# Mutating a minibinder against a DUF6265 domain-containing protein

Target sequence: MKSIALIFLFSTGLVSAQHTMQLSEGESSPKANLEDVSWIEGHWKGEAFGGIAEEIWSAPMGNSMMFVFRMVNDDKVSFYESGHIQQLDDSIILQLKHFDGNLMGWEEKDETIDFKLVKLEPNKVYFEGLTMEKLSSDQMNVWVLIEENGNQEEVLFAYKRVK

Starting binder: MTEEERRNLEELRSILELFIRFDPENAEEYRRLLRRLEEEGVDAMEEIAEEIADIAYDGRREKPDLKAIAISFYNRVSGADPYERREARQ

Here is the predicted structure of the unmutated complex.
């Protein structure tokens, strides 16, 4: 009985992310092409953080799909993101930076926030801690993992395509 | 108290509880703010949101998700311009 209780007490920082994934130690990103995620292209709006999240994605060109994002609260921009999904070797990677509403950057000049590809499905792409899922031609879910000190929380951006 | 104010109070409580877990370096400050929120309610809400945003604005770039949450909430509950808030109040 005490050993079983100790096993449960030592059951650990295995936090069950329901929608996001990570690469295992030593695992490489699977092969993928930008065309596999071209369905992300478009203009999307959804509710998040008590406001409106908005992002705009380009079609593939130059081995890149570029994007911009803004979080709008009470008709003010709280922050921006800018980045891309880029063809890298035989796979793809999502990279971004954050900016204040006055466009002052959060990351250093040569630093990015990187999301390596974990898994690709016909209507769903798993980057590390960021999952994008096509629900229909006009609806997309983006799940973002918040992870600090062994704690995890997933945030949903439920997007509708702006027509 | 309006329904919007009630929702904002509940969200701010949740944010403080999240930050205690995710930013233990500042947990004692967040606990102090949570106690103040519980005792003063709406009257303290904007000031507490500002203090959380000020902590996030200190350039703790290694926690961009917490910074995003704090700034987004503060902008929702205040009339301050994000640009003016960071320059005028810092």
């Amino acid at each position: 009985m005490k050993s079983i209780a100790l096993i449960f007490l030592f059951s650990t920082g295995l936090v069950s992310a329901q929608h996001t994934m990570q690469l295992s130690e030593g695992e490489s990103s699977p092969k993928a092409n930008l065309e596999d995620v071209s369905w992300i292209e478009g203009h999307w709006k959804g509710e998040a953080f008590g406001g409106i999240a908005e992002e705009i994605w380009s079609a593939p060109m130059g081995n890149s799909m570029m994007f911009v994002f803004r979080m709008v609260n009470d008709d003010k921009v709280s922050f921006y993101e800018s980045g891309h999904i880029q063809q890298l070797d035989d796979s793809i990677i999502l990279q971004l930076k954050h900016f204040d509403g006055n466009l002052m950057g959060w990351e250093e000049k040569d630093e990015t926030i990187d999301f390596k590809l974990v898994k690709l499905e016909p209507n769903k792409v798993y980057f590390e801690g960021l999952t994008m899922e096509k629900l229909s031609s006009d609806q997309m879910n983006v799940w973002v993992l918040i992870e600090e000190n062994g704690n995890q929380e997933e945030v949903l951006f439920a997007y509708k395509r702006v027509k | 108290m309006t329904e919007e104010e009630r929702r904002n109070l509940e969200e701010l409580r949740s944010i403080l509880e999240l930050f205690i877990r995710f930013d233990p370096e500042n947990a004692e400050e967040y606990r102090r703010l949570l106690r103040r929120l519980e005792e003063e309610g709406v009257d303290a809400m904007e000031e507490i949101a500002e203090e959380i945003a000020d902590i996030a604005y200190d350039g703790r770039r290694e926690k961009p998700d917490l910074k995003a949450i704090a700034i987004s909430f503060y902008n929702r509950v205040s009339g301050a311009d994000p640009y003016e808030r960071r320059e005028a109040r810092q």

All structures and effects on binding here are computed, and none has been tested by experiment.

## Mutant 1: L18M

Which way does binding move with L18M?

Prediction: Upward, so L18M is carried forward. In the binder's first helix, Leu18 touches target Glu153. Met18 keeps that contact and also reaches target Phe10 and Ile146, although binder Pro82 leaves target Lys76. Methionine's longer, flexible side chain probably fits these hydrophobic neighbors better.

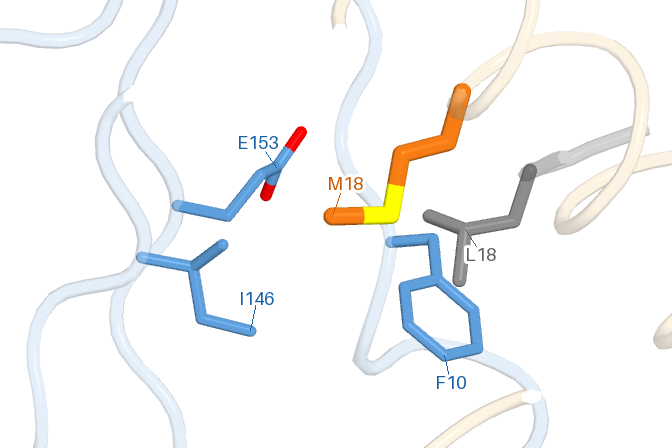
L18M beside target Phe10, Ile146 and Glu153, with the old side chain gray, the new one orange and target residues blue. Dashes in these pictures mark polar contacts in a single prediction; only those that persist from model to model count as bonds in the text.

## Mutant 2: R21I

For R21I, what is the direction of any change in binding?

Prediction: Sharply downward. Arg21, in binder helix 1, forms a salt bridge with target Glu153 and hydrogen bonds involving target Ser11 and Asn151. The mutant has no reliable placement on the target. Isoleucine offers neither charge nor side-chain hydrogen bonds, a likely handicap at this polar site.

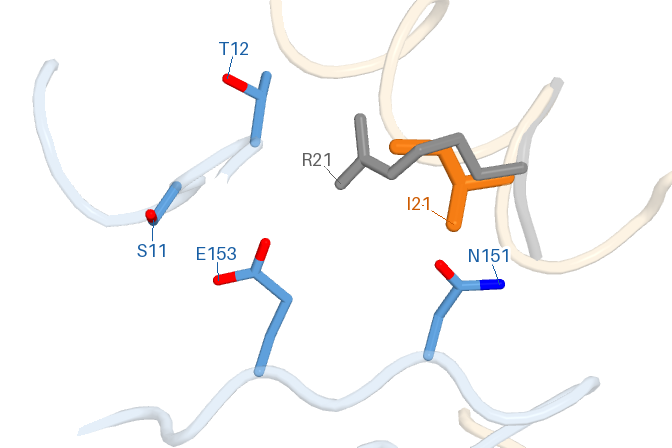
R21I overlaid on the earlier pose, with target Ser11, Asn151 and Glu153.

## Mutant 3: R21Y and A80D

Would R21Y with A80D be preferred over the running best for engaging the target?

Prediction: No, the running best binds far better. Tyrosine cannot reproduce Arg21's salt bridge to target Glu153, while A80D adds charge to a binder loop that only grazes target Lys76. The resulting complex is uncertain. Losing arginine is a plausible cause, given R21I, but the mutations are not tested separately.

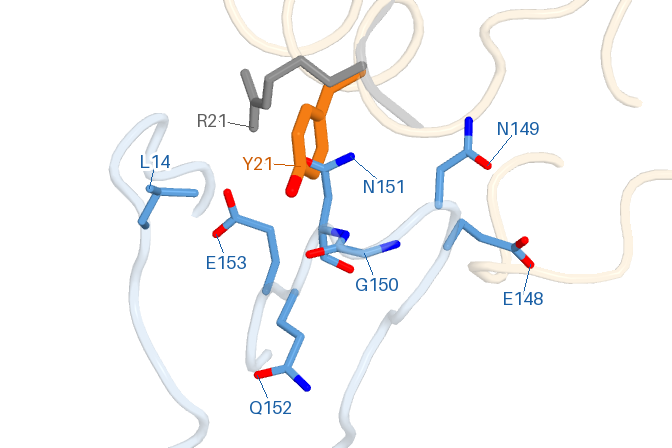
R21Y overlaid on the earlier pose, with target Glu148, Asn151 and Glu153.

## Mutant 4: K63F

Which way does binding move with K63F?

Prediction: Downward. Lys63, in the loop before binder helix 4, lies against target Glu148. With phenylalanine there, no dependable binding arrangement emerges. A positive, flexible side chain probably suits this acidic neighbor better than an aromatic ring.

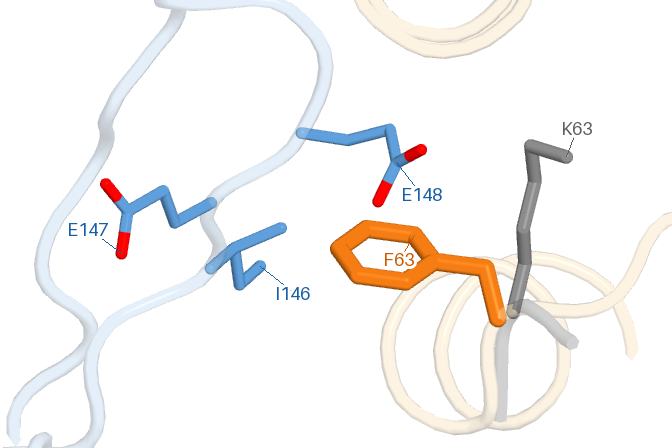
K63F near target Ile146, Glu147 and Glu148.

## Mutant 5: F22M

In what direction, if any, does F22M change binding?

Prediction: Binding weakens. From binder helix 1, Phe22 covers target Ile146, Glu147, Glu148, Asn151, Gln152 and Glu153. Met22 retains only Ile146, Glu148 and Asn151. Binder Met18 also loses target Ile146, and binder Arg76 its hydrogen bond to target Phe49, though binder Pro82 regains target Lys76. A broad ring seems to cover these strands better than a slender chain.

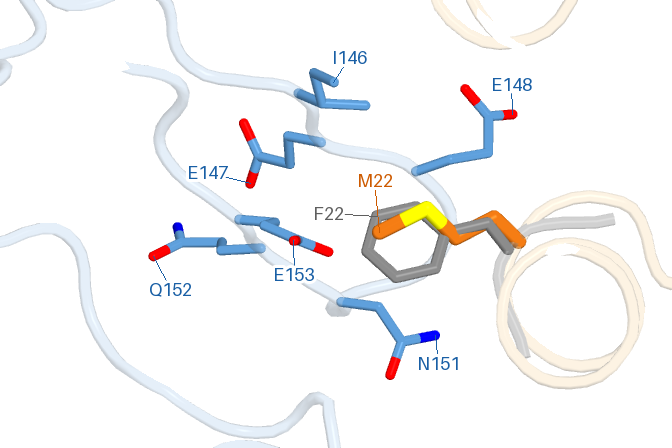
F22M with target Ile146 to Glu148 and Asn151 to Glu153.

## Mutant 6: S72L

Would S72L be favored over the running best?

Prediction: No, it binds much more weakly. Ser72, in binder helix 4, rests against target Phe49, and in the starting design it also hydrogen-bonds to target Asn73. The mutant's position on the target is unresolved. Leucine may be too bulky here, and it lacks serine's hydroxyl.

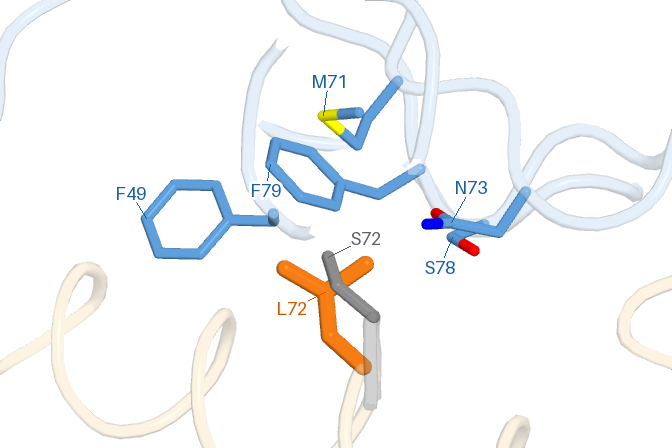
S72L among target Phe49, Met71, Asn73 and Phe79.

## Mutant 7: R76S and P82Y

Where does binding go when R76S is combined with P82Y?

Prediction: Upward, and both mutations join L18M in the running best. Arg76, in binder helix 4, hydrogen-bonds to the backbone of target Phe49 and touches target Gly50. The shorter Ser76 hydrogen-bonds to target Asn73 instead. Position 82, in binder helix 5, makes no consistent contact as either residue.

Elsewhere, binder Lys63 gains a salt bridge with target Glu148, while binder Asn75 loses its backbone hydrogen bond to target Lys76. The new polar pairings may help, but neither mutation can be credited alone.

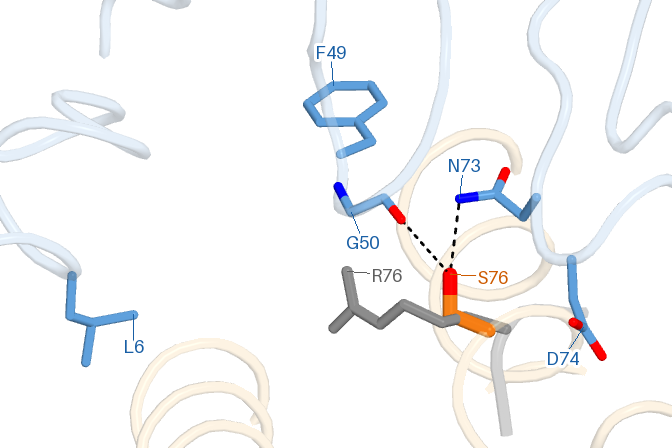
R76S with target Phe49, Gly50 and Asn73.

## Mutant 8: K67E

For K67E, in which direction does binding change?

Prediction: Steeply downward. Lys67, in binder helix 4, leans on target Trp106. The glutamate mutant does not settle convincingly on the target. A carboxylate is probably a poor partner for the tryptophan ring and may be repelled by nearby target Asp100.

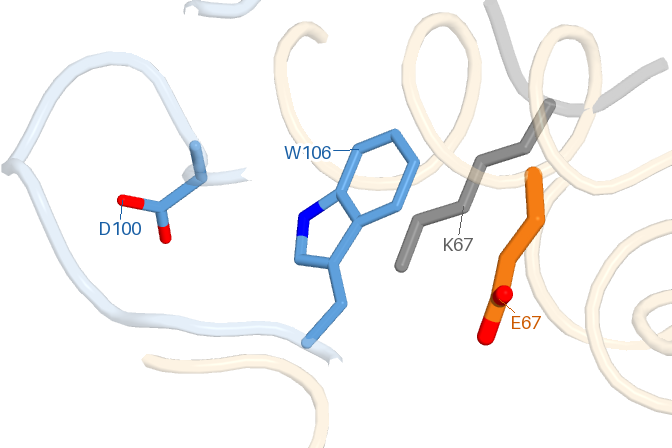
K67E near target Asp100 and Trp106.

## Mutant 9: M18N

Would M18N be preferred over the running best?

Prediction: No, the running best binds much better. Met18, in binder helix 1, now contacts target Ile146, whereas Asn18 leaves the complex poorly defined. Together with L18M, this suggests the site needs hydrophobic reach, which short, polar asparagine lacks.

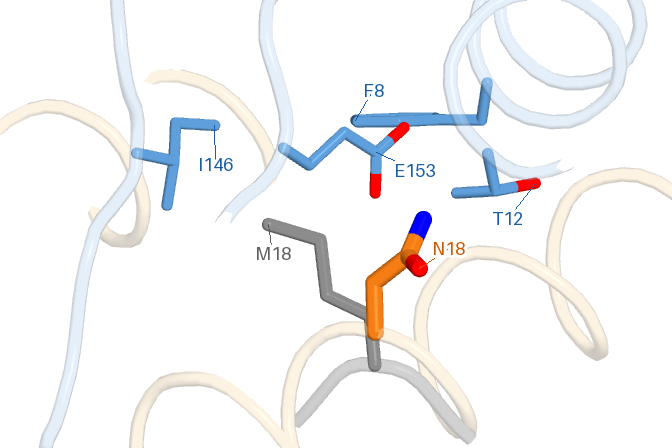
M18N with target Phe8, Ile146 and Glu153.

## Mutant 10: F22I and I71L

Which way does binding move with F22I and I71L together?

Prediction: Far downward. In binder helix 1, Ile22 keeps target Ile146 and Asn151 to Glu153 but loses Phe22's contacts with Glu147 and Glu148. In helix 4, Ile71 sits against target Ser78, whereas Leu71 merely brushes target Trp106.

Binder Met18, Tyr57 and Tyr83 also lose contacts with target Ile146, Asp100 and Ser78, respectively. Both mutations preserve hydrophobicity, so shape probably matters, though their shares of the loss are unknown.

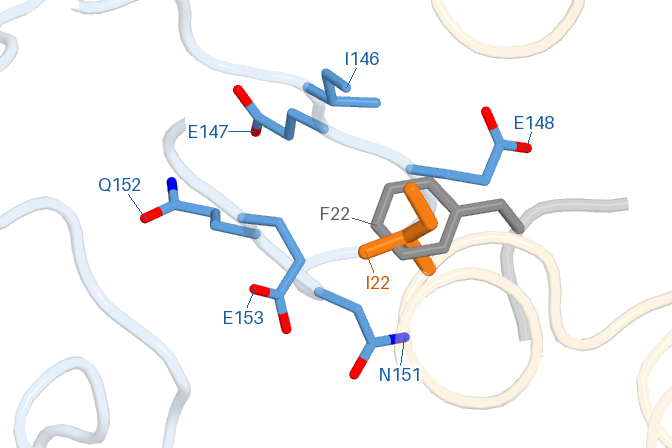
F22I with target Ile146 to Glu148 and Asn151 to Glu153.

## Mutant 11: E11H and A68R

For E11H with A68R, what is the direction of any change?

Prediction: Binding deteriorates greatly. Glu11, in binder helix 1, has no lasting target contact, while Ala68, in helix 4, nestles against target Phe79. No trustworthy placement is found for the mutant. Crowding a large, charged arginine against Phe79 is the likelier problem, but E11H may contribute.

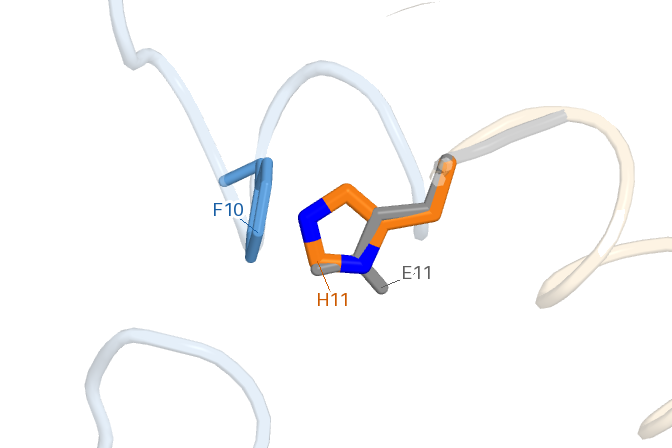
E11H overlaid on the earlier pose, with target Phe10.

## Mutant 12: K67A

Would K67A be chosen over the running best for engaging the target?

Prediction: Yes, it binds far better and is carried forward. Ala67 preserves Lys67's contact from binder helix 4 to target Trp106. Binder Arg60 now reaches Trp106 too, and binder Arg21 gains packing against target Asn151. Since glutamate fares badly here, the benefit probably comes from a small, uncharged, helix-favoring residue that leaves room around the ring.

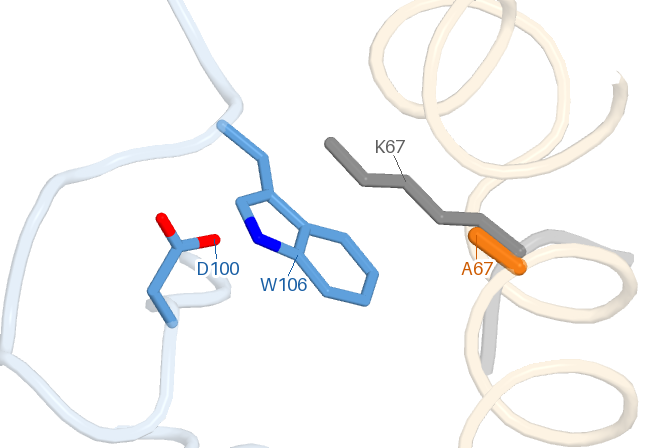
K67A near target Asp100 and Trp106.

## Mutant 13: Y83K

In which direction does Y83K shift binding?

Prediction: Downward. Tyr83, in binder helix 5, hydrogen-bonds to the backbone of target Ser78 and lies against Ser78, Asp100 and Gly101. Lys83 contacts only Asp100, forming a salt bridge. Binder Ser76 gains a hydrogen bond to the backbone of target Gly50, but binder Asp81 loses target Lys76. The new bonds apparently do not make up for tyrosine's broader fit.

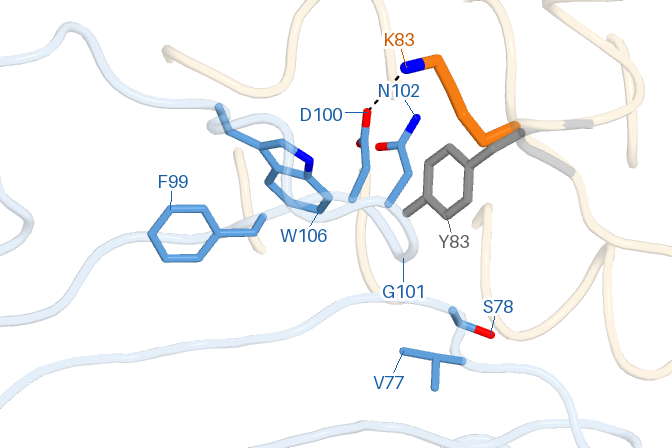
Y83K with target Ser78, Asp100 and Gly101.

## Mutant 14: F22Y and P64N

How does binding change with F22Y and P64N?

Prediction: It falls sharply. F22Y adds a hydroxyl where binder helix 1 covers the target's Ile146 to Glu153 region. P64N replaces the proline that starts helix 4 and touches target His98 and Trp106. The mutant has no well-defined docking position. Either mutation could be responsible, as both add polarity at packed sites.

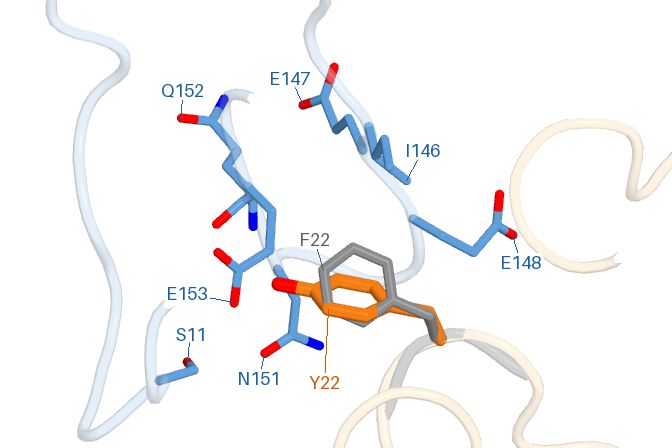
F22Y overlaid on the earlier pose, with target Ile146 to Glu148 and Asn151 to Glu153.

## Mutant 15: I69M

Would I69M be preferred over the running best?

Prediction: No, the running best binds better. Ile69, in binder helix 4, fits against target Phe8 and Phe49. Met69 holds no stable contact, and binder Lys63 loses its salt bridge with target Glu148. Branched isoleucine probably fills this aromatic site more firmly than flexible methionine.

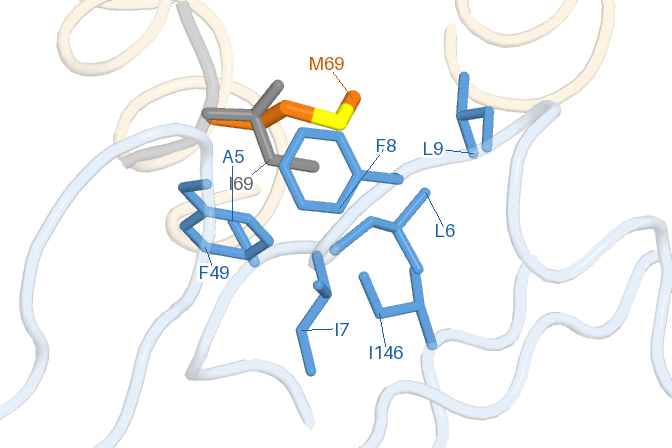
I69M with target Phe8, Phe49 and Ile146.

## The best design overall

Mutant 12 carries L18M, K67A, R76S and P82Y. It is predicted to bind far better than the starting design, with a confidently modeled interface.

Its sequence: MTEEERRNLEELRSILEMFIRFDPENAEEYRRLLRRLEEEGVDAMEEIAEEIADIAYDGRREKPDLAAIAISFYNSVSGADYYERREARQ

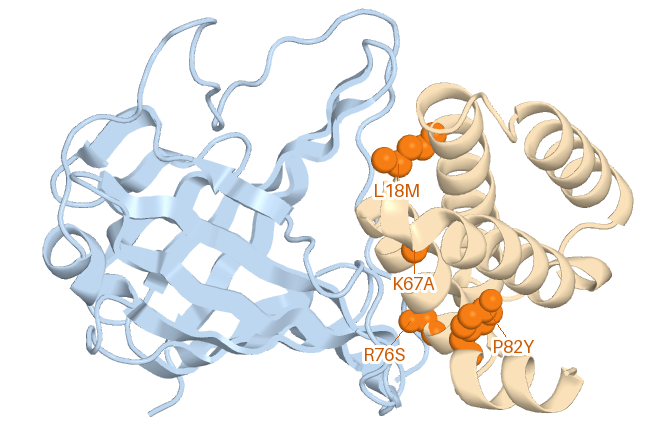
The final complex, with the target pale blue, the binder pale orange and side chains that differ from the start as orange spheres.

## What this target wants

The predictions favor an interface carried mainly by binder helices 1 and 4. In helix 1, they favor hydrophobic Met18 against target Ile146, Phe22 across the target's Ile146 to Glu153 region, and Arg21 by target Asn151 and Glu153.

In helix 4, they favor small residues, Ala67 at target Trp106 and Ser72 at target Phe49 and Asn73, with branched Ile69 against target Phe8 and Phe49. Binder Pro64, Ala68 and Ile71 also seem worth keeping, and Ser76 with Tyr82 worth adopting, though these are tested only in paired mutations. Outside these helices, binder Lys63 supplies a positive charge for target Glu148, and binder Tyr83 a ring and hydrogen bond at target Ser78.

The predictions disfavor a short polar residue at binder position 18, removing the positive charge at 21 or 63, giving up the ring at 22 or 83, long charged side chains at 67, a flexible chain at 69 and added bulk at 72.